The target is a DUF3795 domain-containing protein.

Target sequence: MTTEYPIKKYPTVACCGLDCGLCPMYYTKGPSKCPGCCGPNFINKHPSCSIITCCVKKSNFETCAECSEFPCSKINKWDKYDSFISHKVSLSNLEIIKEEGIEQFLTQQKRRIELLELMLEEFNEGRSKSFFCIATALLPIDDLEKGLKESKRQIKEEKIDAKDLKAKSKVLKDNLTKLANFKSIELKLKRK

Starting minibinder sequence: MYKKVKKALEIARQYAKDNGDDDSLEIVEELLDFLSDDDDSINEAIFYIRLLFGKYAPDFLSEI

Here is the predicted structure of the unmutated complex.
Amino acid sequence: MTTEYPIKKYPTVACCGLDCGLCPMYYTKGPSKCPGCCGPNFINKHPSCSIITCCVKKSNFETCAECSEFPCSKINKWDKYDSFISHKVSLSNLEIIKEEGIEQFLTQQKRRIELLELMLEEFNEGRSKSFFCIATALLPIDDLEKGLKESKRQIKEEKIDAKDLKAKSKVLKDNLTKLANFKSIELKLKRK
Amino acid sequence: MYKKVKKALEIARQYAKDNGDDDSLEIVEELLDFLSDDDDSINEAIFYIRLLFGKYAPDFLSEI
Repeated sequence: MTTEYPIKKYPTVACCGLDCGLCPMYYTKGPSKCPGCCGPNFINKHPSCSIITCCVKKSNFETCAECSEFPCSKINKWDKYDSFISHKVSLSNLEIIKEEGIEQFLTQQKRRIELLELMLEEFNEGRSKSFFCIATALLPIDDLEKGLKESKRQIKEEKIDAKDLKAKSKVLKDNLTKLANFKSIELKLKRK
Repeated sequence: MYKKVKKALEIARQYAKDNGDDDSLEIVEELLDFLSDDDDSINEAIFYIRLLFGKYAPDFLSEI
């Protein structure tokens, strides 16, 4: 089914709770850029999705958190395998939206997006976009801020050239990995 | 179709490298990592190959 989707108010969070605002495809330059879930021209930028059909087209909801059947059979195993983005937090994102409201969820997501954008601008040597997207989706915000602060301190202390993105990227990725390991959080996408 | 799509992705990887297209290269490498022998995975990979490279009409699209 390839009918046009209504445009959602907040495409950075998917119907299914995925963090589309932290997805590598959202941060792709050029015509392949994804606009987020049900963003402008979404039908041409993303494969079709039965969850969107149910949530938006049939029910006129912003997310599945608004559905009285949540968590239904379409959603309850959404974290089994990942796509370009981790599915691990999709259900908990919807629970936060249900309990605290979408605006409260978006406030914390905005901070994650700001941190991701900084990492992509200042620490991406060209091959780290997916890693930083995974890290900003899965780590607590406090750990993201701690990892970034420590990385900037270490770069200054070791006199790493600001243009040496390979070295800067390695420092940040190592620090984020240490924080993830301490909390038993795996910064990898789950494959079939 | 799995083997055809995998081969197309491998060629697309080299095509992206040759053109200095780091964004497409990272996506193609993720698609190679995801690819499994089932219709959903195969159709998803075909979608993204065409999204990334379709306007250039490269030869590796003709088999998929």

All structures and changes in binding described here came from computation, not from measurement.

The first mutant changed the binder's phenylalanine 34 to methionine, and its predicted affinity was higher than that of the starting design. Phe34, in the second helix, had rested against the target's Ser83, Phe84, Leu189 and Arg191. Methionine lost Leu189 but kept the others, while the binder's Leu25 picked up a contact with the target's Arg127. A flexible hydrophobic side chain may have fitted this surface more comfortably than a rigid ring. This mutant became the running best.

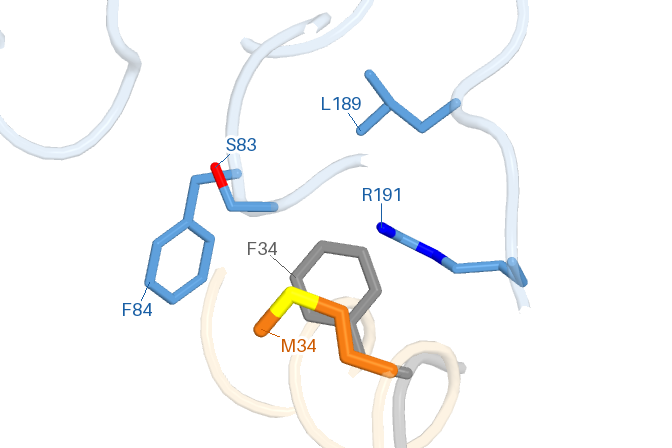
Phenylalanine 34 to methionine beside the target's Ser83, Phe84, Leu189 and Arg191, with the old side chain gray, the new one orange and target residues blue. In every panel, a dashed line is a polar contact in that particular model; only those that persist from model to model count as bonds in the text.

Next came glutamate 26 to methionine with leucine 31 to phenylalanine, both in the second helix. The computed verdict was a severely impaired binder. Glu26 had lain against the target's Arg127 and Lys129 and hydrogen-bonded to the backbone of Lys129 and Ser130. Methionine gave up those bonds and leaned on the target's Pro24 and Ser130. Phe31 met the target's Phe84, as leucine had, but its larger ring may have crowded that spot. The binder's Ser36 gained a hydrogen bond to the target's Lys192, and its Leu25 lost Arg127. The substitutions could not be judged separately, and neither was kept.

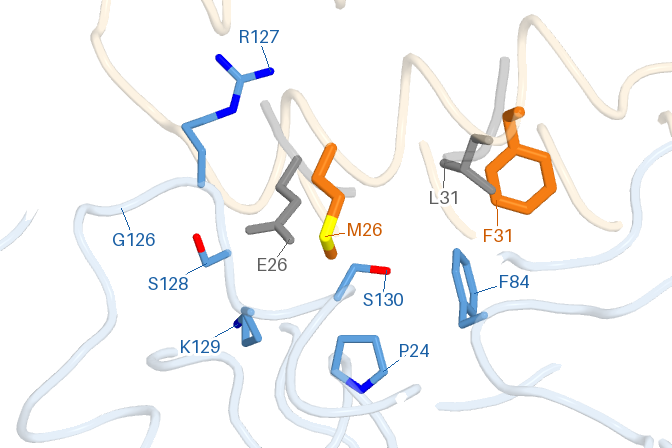
Glutamate 26 to methionine and leucine 31 to phenylalanine, with the target's Pro24, Phe84 and Gly126 through Ser130.

For glutamate 29 to isoleucine with aspartate 38 to lysine, the model gave essentially unaltered binding. Glu29, in the second helix, had formed a salt bridge with the target's Arg127, and Asp38, in the following loop, one with its Lys192. Neither replacement held a lasting contact, though the binder's Asp22 settled against the target's Gly126. Both bridges therefore seemed dispensable, as ion pairs exposed to water often are. The running best stayed the same.

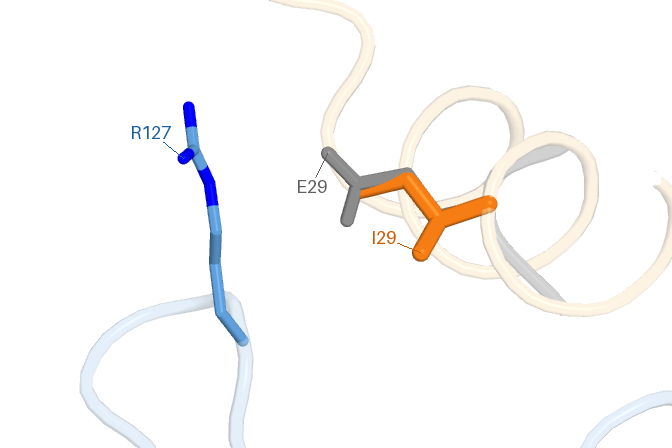
Glutamate 29 to isoleucine, shown with the target's Arg127.

When aspartate 23 to tryptophan was introduced into the running best, predicted binding declined sharply. Asp23, in the second helix, had paired with the charge of the target's Lys129. Tryptophan instead spread across the target's Pro24, Met25, Thr28, Phe84 and Lys129, and the binder docked differently. The bulky ring probably could not be accommodated in the original arrangement, so its new contacts came at the expense of the overall fit. It was dropped.

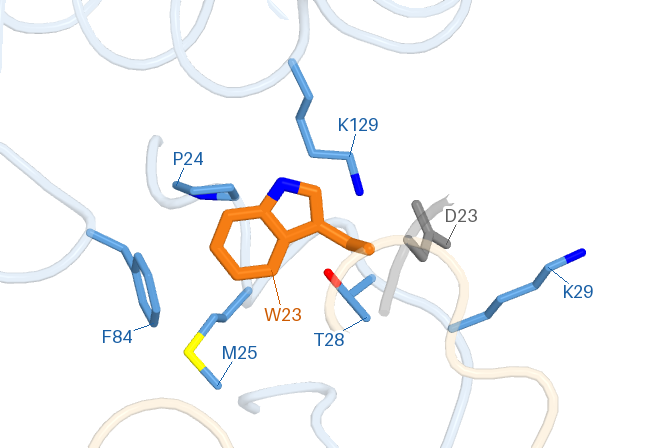
Aspartate 23 to tryptophan among the target's Pro24, Met25, Thr28, Lys29, Phe84 and Lys129.

Another mutant built from the running best combined aspartate 22 to glutamate with aspartate 23 to serine, and was predicted to bind neither more strongly nor more weakly. Asp22 had only grazed the target's Gly126, and the longer glutamate grazed Arg127 as well. Ser23 lost the salt bridge and merely brushed the target's Thr28 and Lys129. This suggested that tryptophan's problem had been its bulk more than the missing charge. Neither substitution was carried forward.

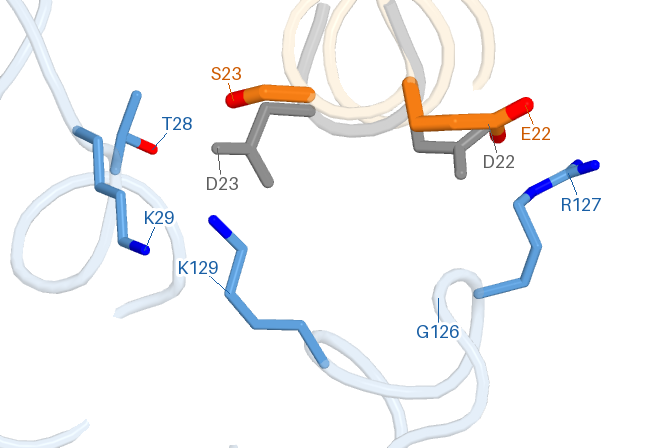
Aspartate 22 to glutamate and aspartate 23 to serine, near the target's Thr28, Lys29, Gly126, Arg127 and Lys129.

With aspartate 38 to tryptophan, the computed affinity was far lower than that of the running best. The loop aspartate had bridged to the target's Lys192, but the mutant could not be placed reliably on the target, leaving no new contacts to interpret. Since the lysine mutant had lost the same bridge harmlessly, a large hydrophobic ring may simply have suited this loop poorly. The substitution was discarded.

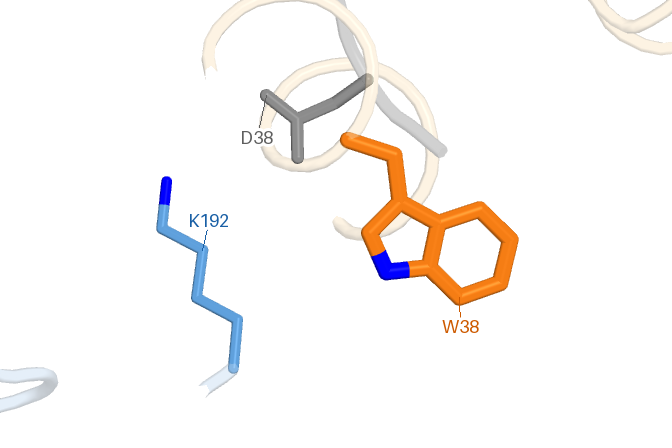
Aspartate 38 to tryptophan, shown with the target's Lys192.

For leucine 25 to alanine, the predicted verdict was an equivalent binder. Leu25, in the second helix, had leaned on the target's Arg127. The short alanine made no persistent contact, and the binder's Glu29 also lost its salt bridge to that arginine. These contacts with Arg127 apparently contributed little, and the running best kept its leucine.

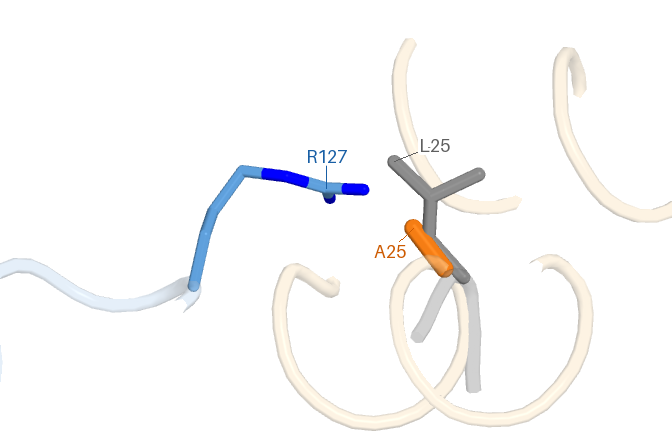
Leucine 25 to alanine beside the target's Arg127.

The model returned roughly unchanged binding for glutamate 26 to proline with aspartate 33 to asparagine. Proline lost the glutamate's contacts, including its hydrogen bonds to the target's backbone. Asp33, also in the second helix, had lain against the target's Arg191 and formed a salt bridge with it, whereas neutral asparagine only skimmed it. The binder's Asp23 and Leu25 lost their hold on the target's Lys129 and Arg127, too. The contacts did not explain why so many losses, and a proline in a helix, were tolerated. The pair was not adopted.

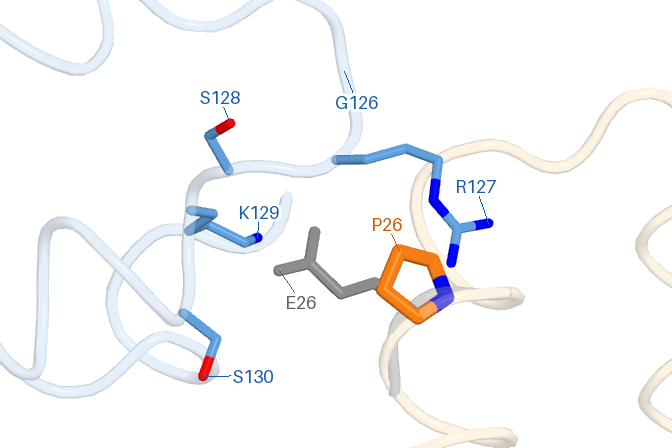
Glutamate 26 to proline, with the target's Gly126 through Ser130.

When glutamate 30 to tyrosine and phenylalanine 47 to tyrosine were introduced together, predicted binding declined. Glu30, in the second helix, had touched the target's Phe84 and bridged to its Arg191. Tyr30 kept Phe84 and traded the bridge for contacts with the target's Pro24 and Ser130, including a hydrogen bond to the serine's backbone. In the third helix, Tyr47 retained phenylalanine's contacts with the target's Lys45, His46 and Pro47 and added a hydrogen bond to the His46 backbone. The lost charge, extra bulk or cost of burying a hydroxyl could each have been responsible. Both substitutions were dropped.

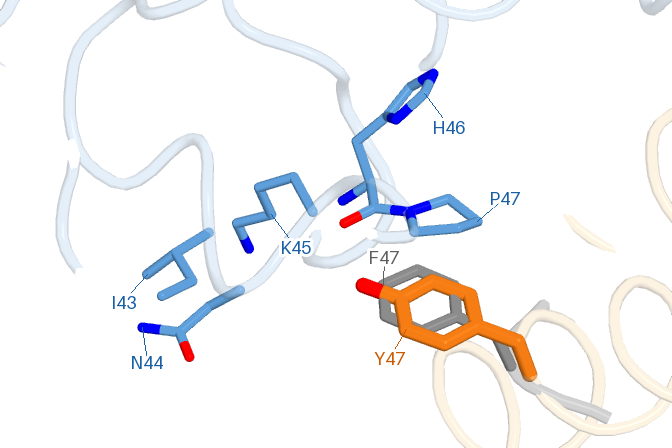
Phenylalanine 47 to tyrosine against the target's Ile43 through Pro47.

The mutant carrying glutamate 26 to phenylalanine and glutamate 29 to glycine was modelled as no stronger or weaker than the running best. Phe26 exchanged the backbone hydrogen bonds for contacts with the target's Pro24 and Ser130, and Gly29 lost the bridge to its Arg127. Elsewhere, the binder's Asp23 reached the target's Thr28 and its Ser36 hydrogen-bonded to Lys192, while its Leu25 left Arg127. Phe26 touched the same residues as Met26 had, which cast suspicion on Phe31 in that earlier pair without proving the case. The running best was unchanged.

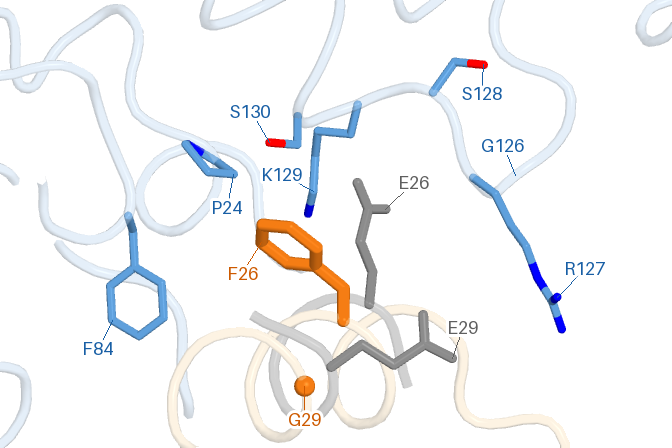
Glutamate 26 to phenylalanine and glutamate 29 to glycine, with the target's Pro24, Phe84 and Gly126 through Ser130.

Leucine 52 to histidine, in the third helix, seemingly left the predicted affinity where it was. Leucine had hardly reached the target's Ser32, whereas histidine sat against it and formed a hydrogen bond. The binder's Asp22 gained contacts with the target's Gly126 and Arg127, while its Glu29 lost the salt bridge. The new hydrogen bond may only have replaced one with water. Histidine was not retained.

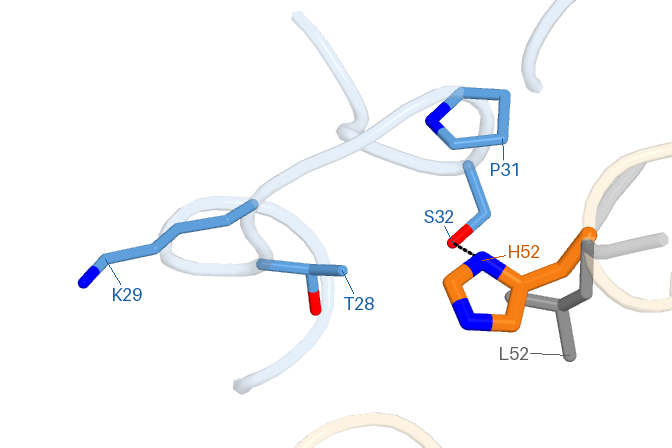
Leucine 52 to histidine near the target's Thr28, Lys29, Pro31 and Ser32.

For arginine 13 to leucine with aspartate 23 to glutamine, the computed verdict was an improved binder. Position 13, in the first helix, had no sustained contact with the target before or after. Gln23 gave up the bridge to the target's Lys129, lay against its Thr28 and hydrogen-bonded to the backbone of its Lys29, a bond Asp23 had made in the starting design. The binder's Glu26 also stopped resting on Lys129. A longer, neutral amide plausibly suited this target loop, but Leu13 might have helped through the binder's own fold, so neither earned sole credit. Both joined Met34 in the new running best.

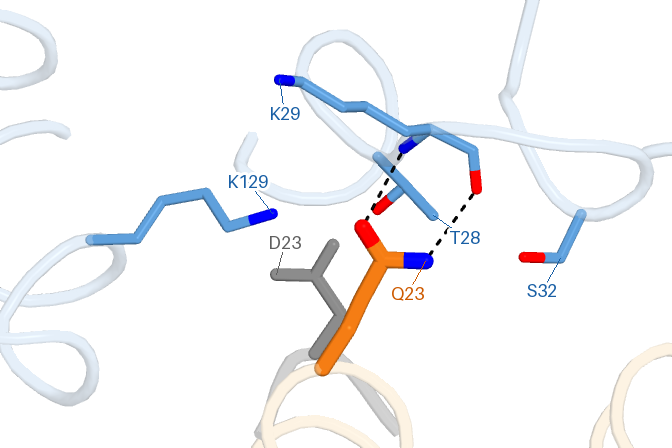
Aspartate 23 to glutamine, with the target's Thr28, Lys29, Ser32 and Lys129.

The model indicated impaired binding for glutamine 23 to threonine with tyrosine 48 to valine. Thr23 lost the bond to the target's Lys29, instead contacting its Pro24, Met25, Thr28 and Lys129 and hydrogen-bonding to Thr28, Lys129 and the Pro24 backbone. Tyr48, in the third helix, had covered the target's Met25, Pro47 and Phe84, but valine met only its Arg191, and the binder sat in a different position. Removing a large ring from that hydrophobic patch was a plausible cause, though threonine could have contributed. Neither was kept.

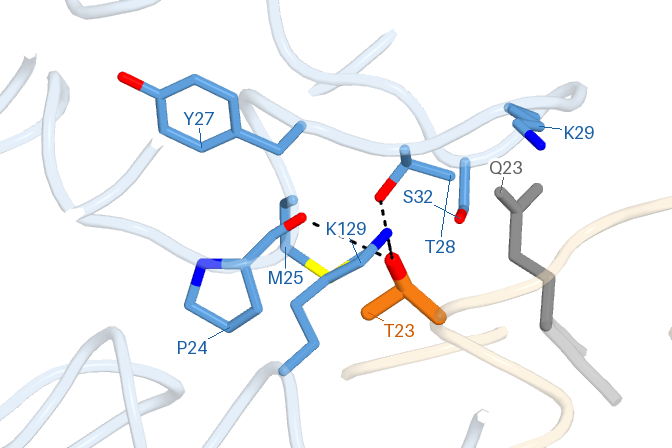
Glutamine 23 to threonine among the target's Pro24, Met25, Tyr27, Thr28, Lys29, Ser32 and Lys129.

When glutamine 23 to tyrosine was introduced alone, predicted binding fell steeply. Tyrosine abandoned the target's Thr28 and Lys29 for its Pro24, Met25 and Phe84, and the binding arrangement shifted. As with tryptophan, the ring seemed to draw position 23 onto a hydrophobic patch that other binder residues had been covering. Glutamine stayed.

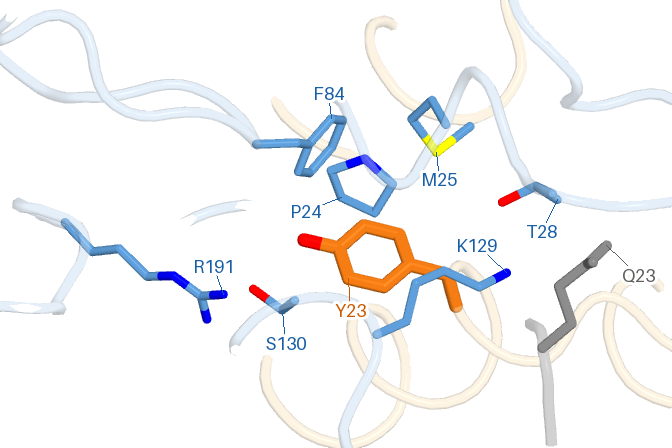
Glutamine 23 to tyrosine, with the target's Pro24, Met25, Thr28, Phe84, Lys129, Ser130 and Arg191.

The serine 36 to glutamine mutant, built from the running best, was expected to bind about equally well. Ser36, in the loop after the second helix, had been only just within reach of the target's Lys192, and glutamine lay against it. Contact with a flexible lysine at the end of the target chain probably offered little, and the substitution was left out.

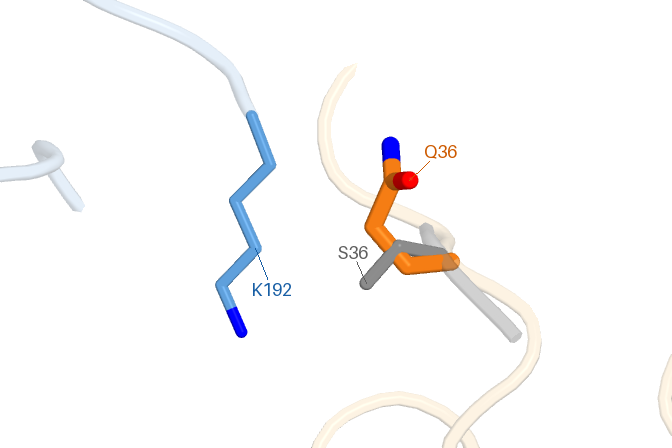
Serine 36 to glutamine beside the target's Lys192.

The best design overall thus carried arginine 13 to leucine, aspartate 23 to glutamine and phenylalanine 34 to methionine. It was predicted to bind far better than the starting design, with a confidently modelled interface.

Final sequence: MYKKVKKALEIALQYAKDNGDDQSLEIVEELLDMLSDDDDSINEAIFYIRLLFGKYAPDFLSEI

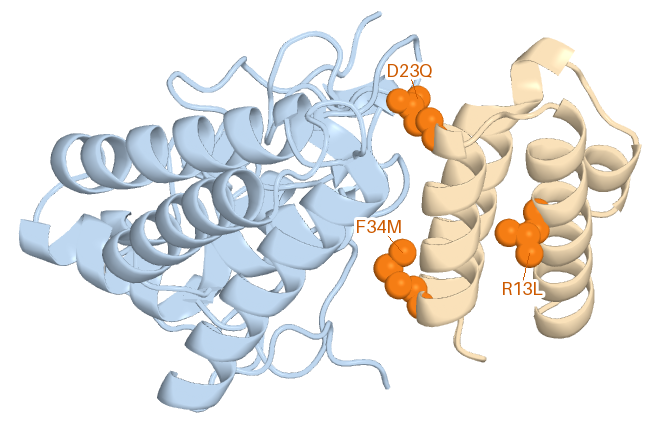
The whole final complex, with the target pale blue, the binder pale orange and side chains that differ from the start as orange spheres.

Taken together, the predictions favored hydrophobic coverage of the target's Met25, Pro47 and Phe84. The binder supplied it through Ile27, Leu31 and Met34 in the second helix and Phe47 and Tyr48 in the third, with Leu51 alongside on the target's Ser32 and Lys45. Ile27 and Leu51 were never varied, so their importance was inferred from contacts alone. Methionine was preferred to phenylalanine at binder position 34. Position 23 did best with a polar glutamine reaching the target's Lys29 backbone, in combination with Leu13.

The binder's acidic residues at 26, 29, 33 and 38 faced a positively charged rim of the target, yet each was replaced in some mutant without predicted loss, and added contacts at 36 and 52 brought no gain. The clearest things to avoid were large aromatics at binder position 23 and tryptophan at 38. More tentatively, since the evidence came from paired substitutions, the predictions favored keeping Glu30, Leu31, Phe47 and Tyr48.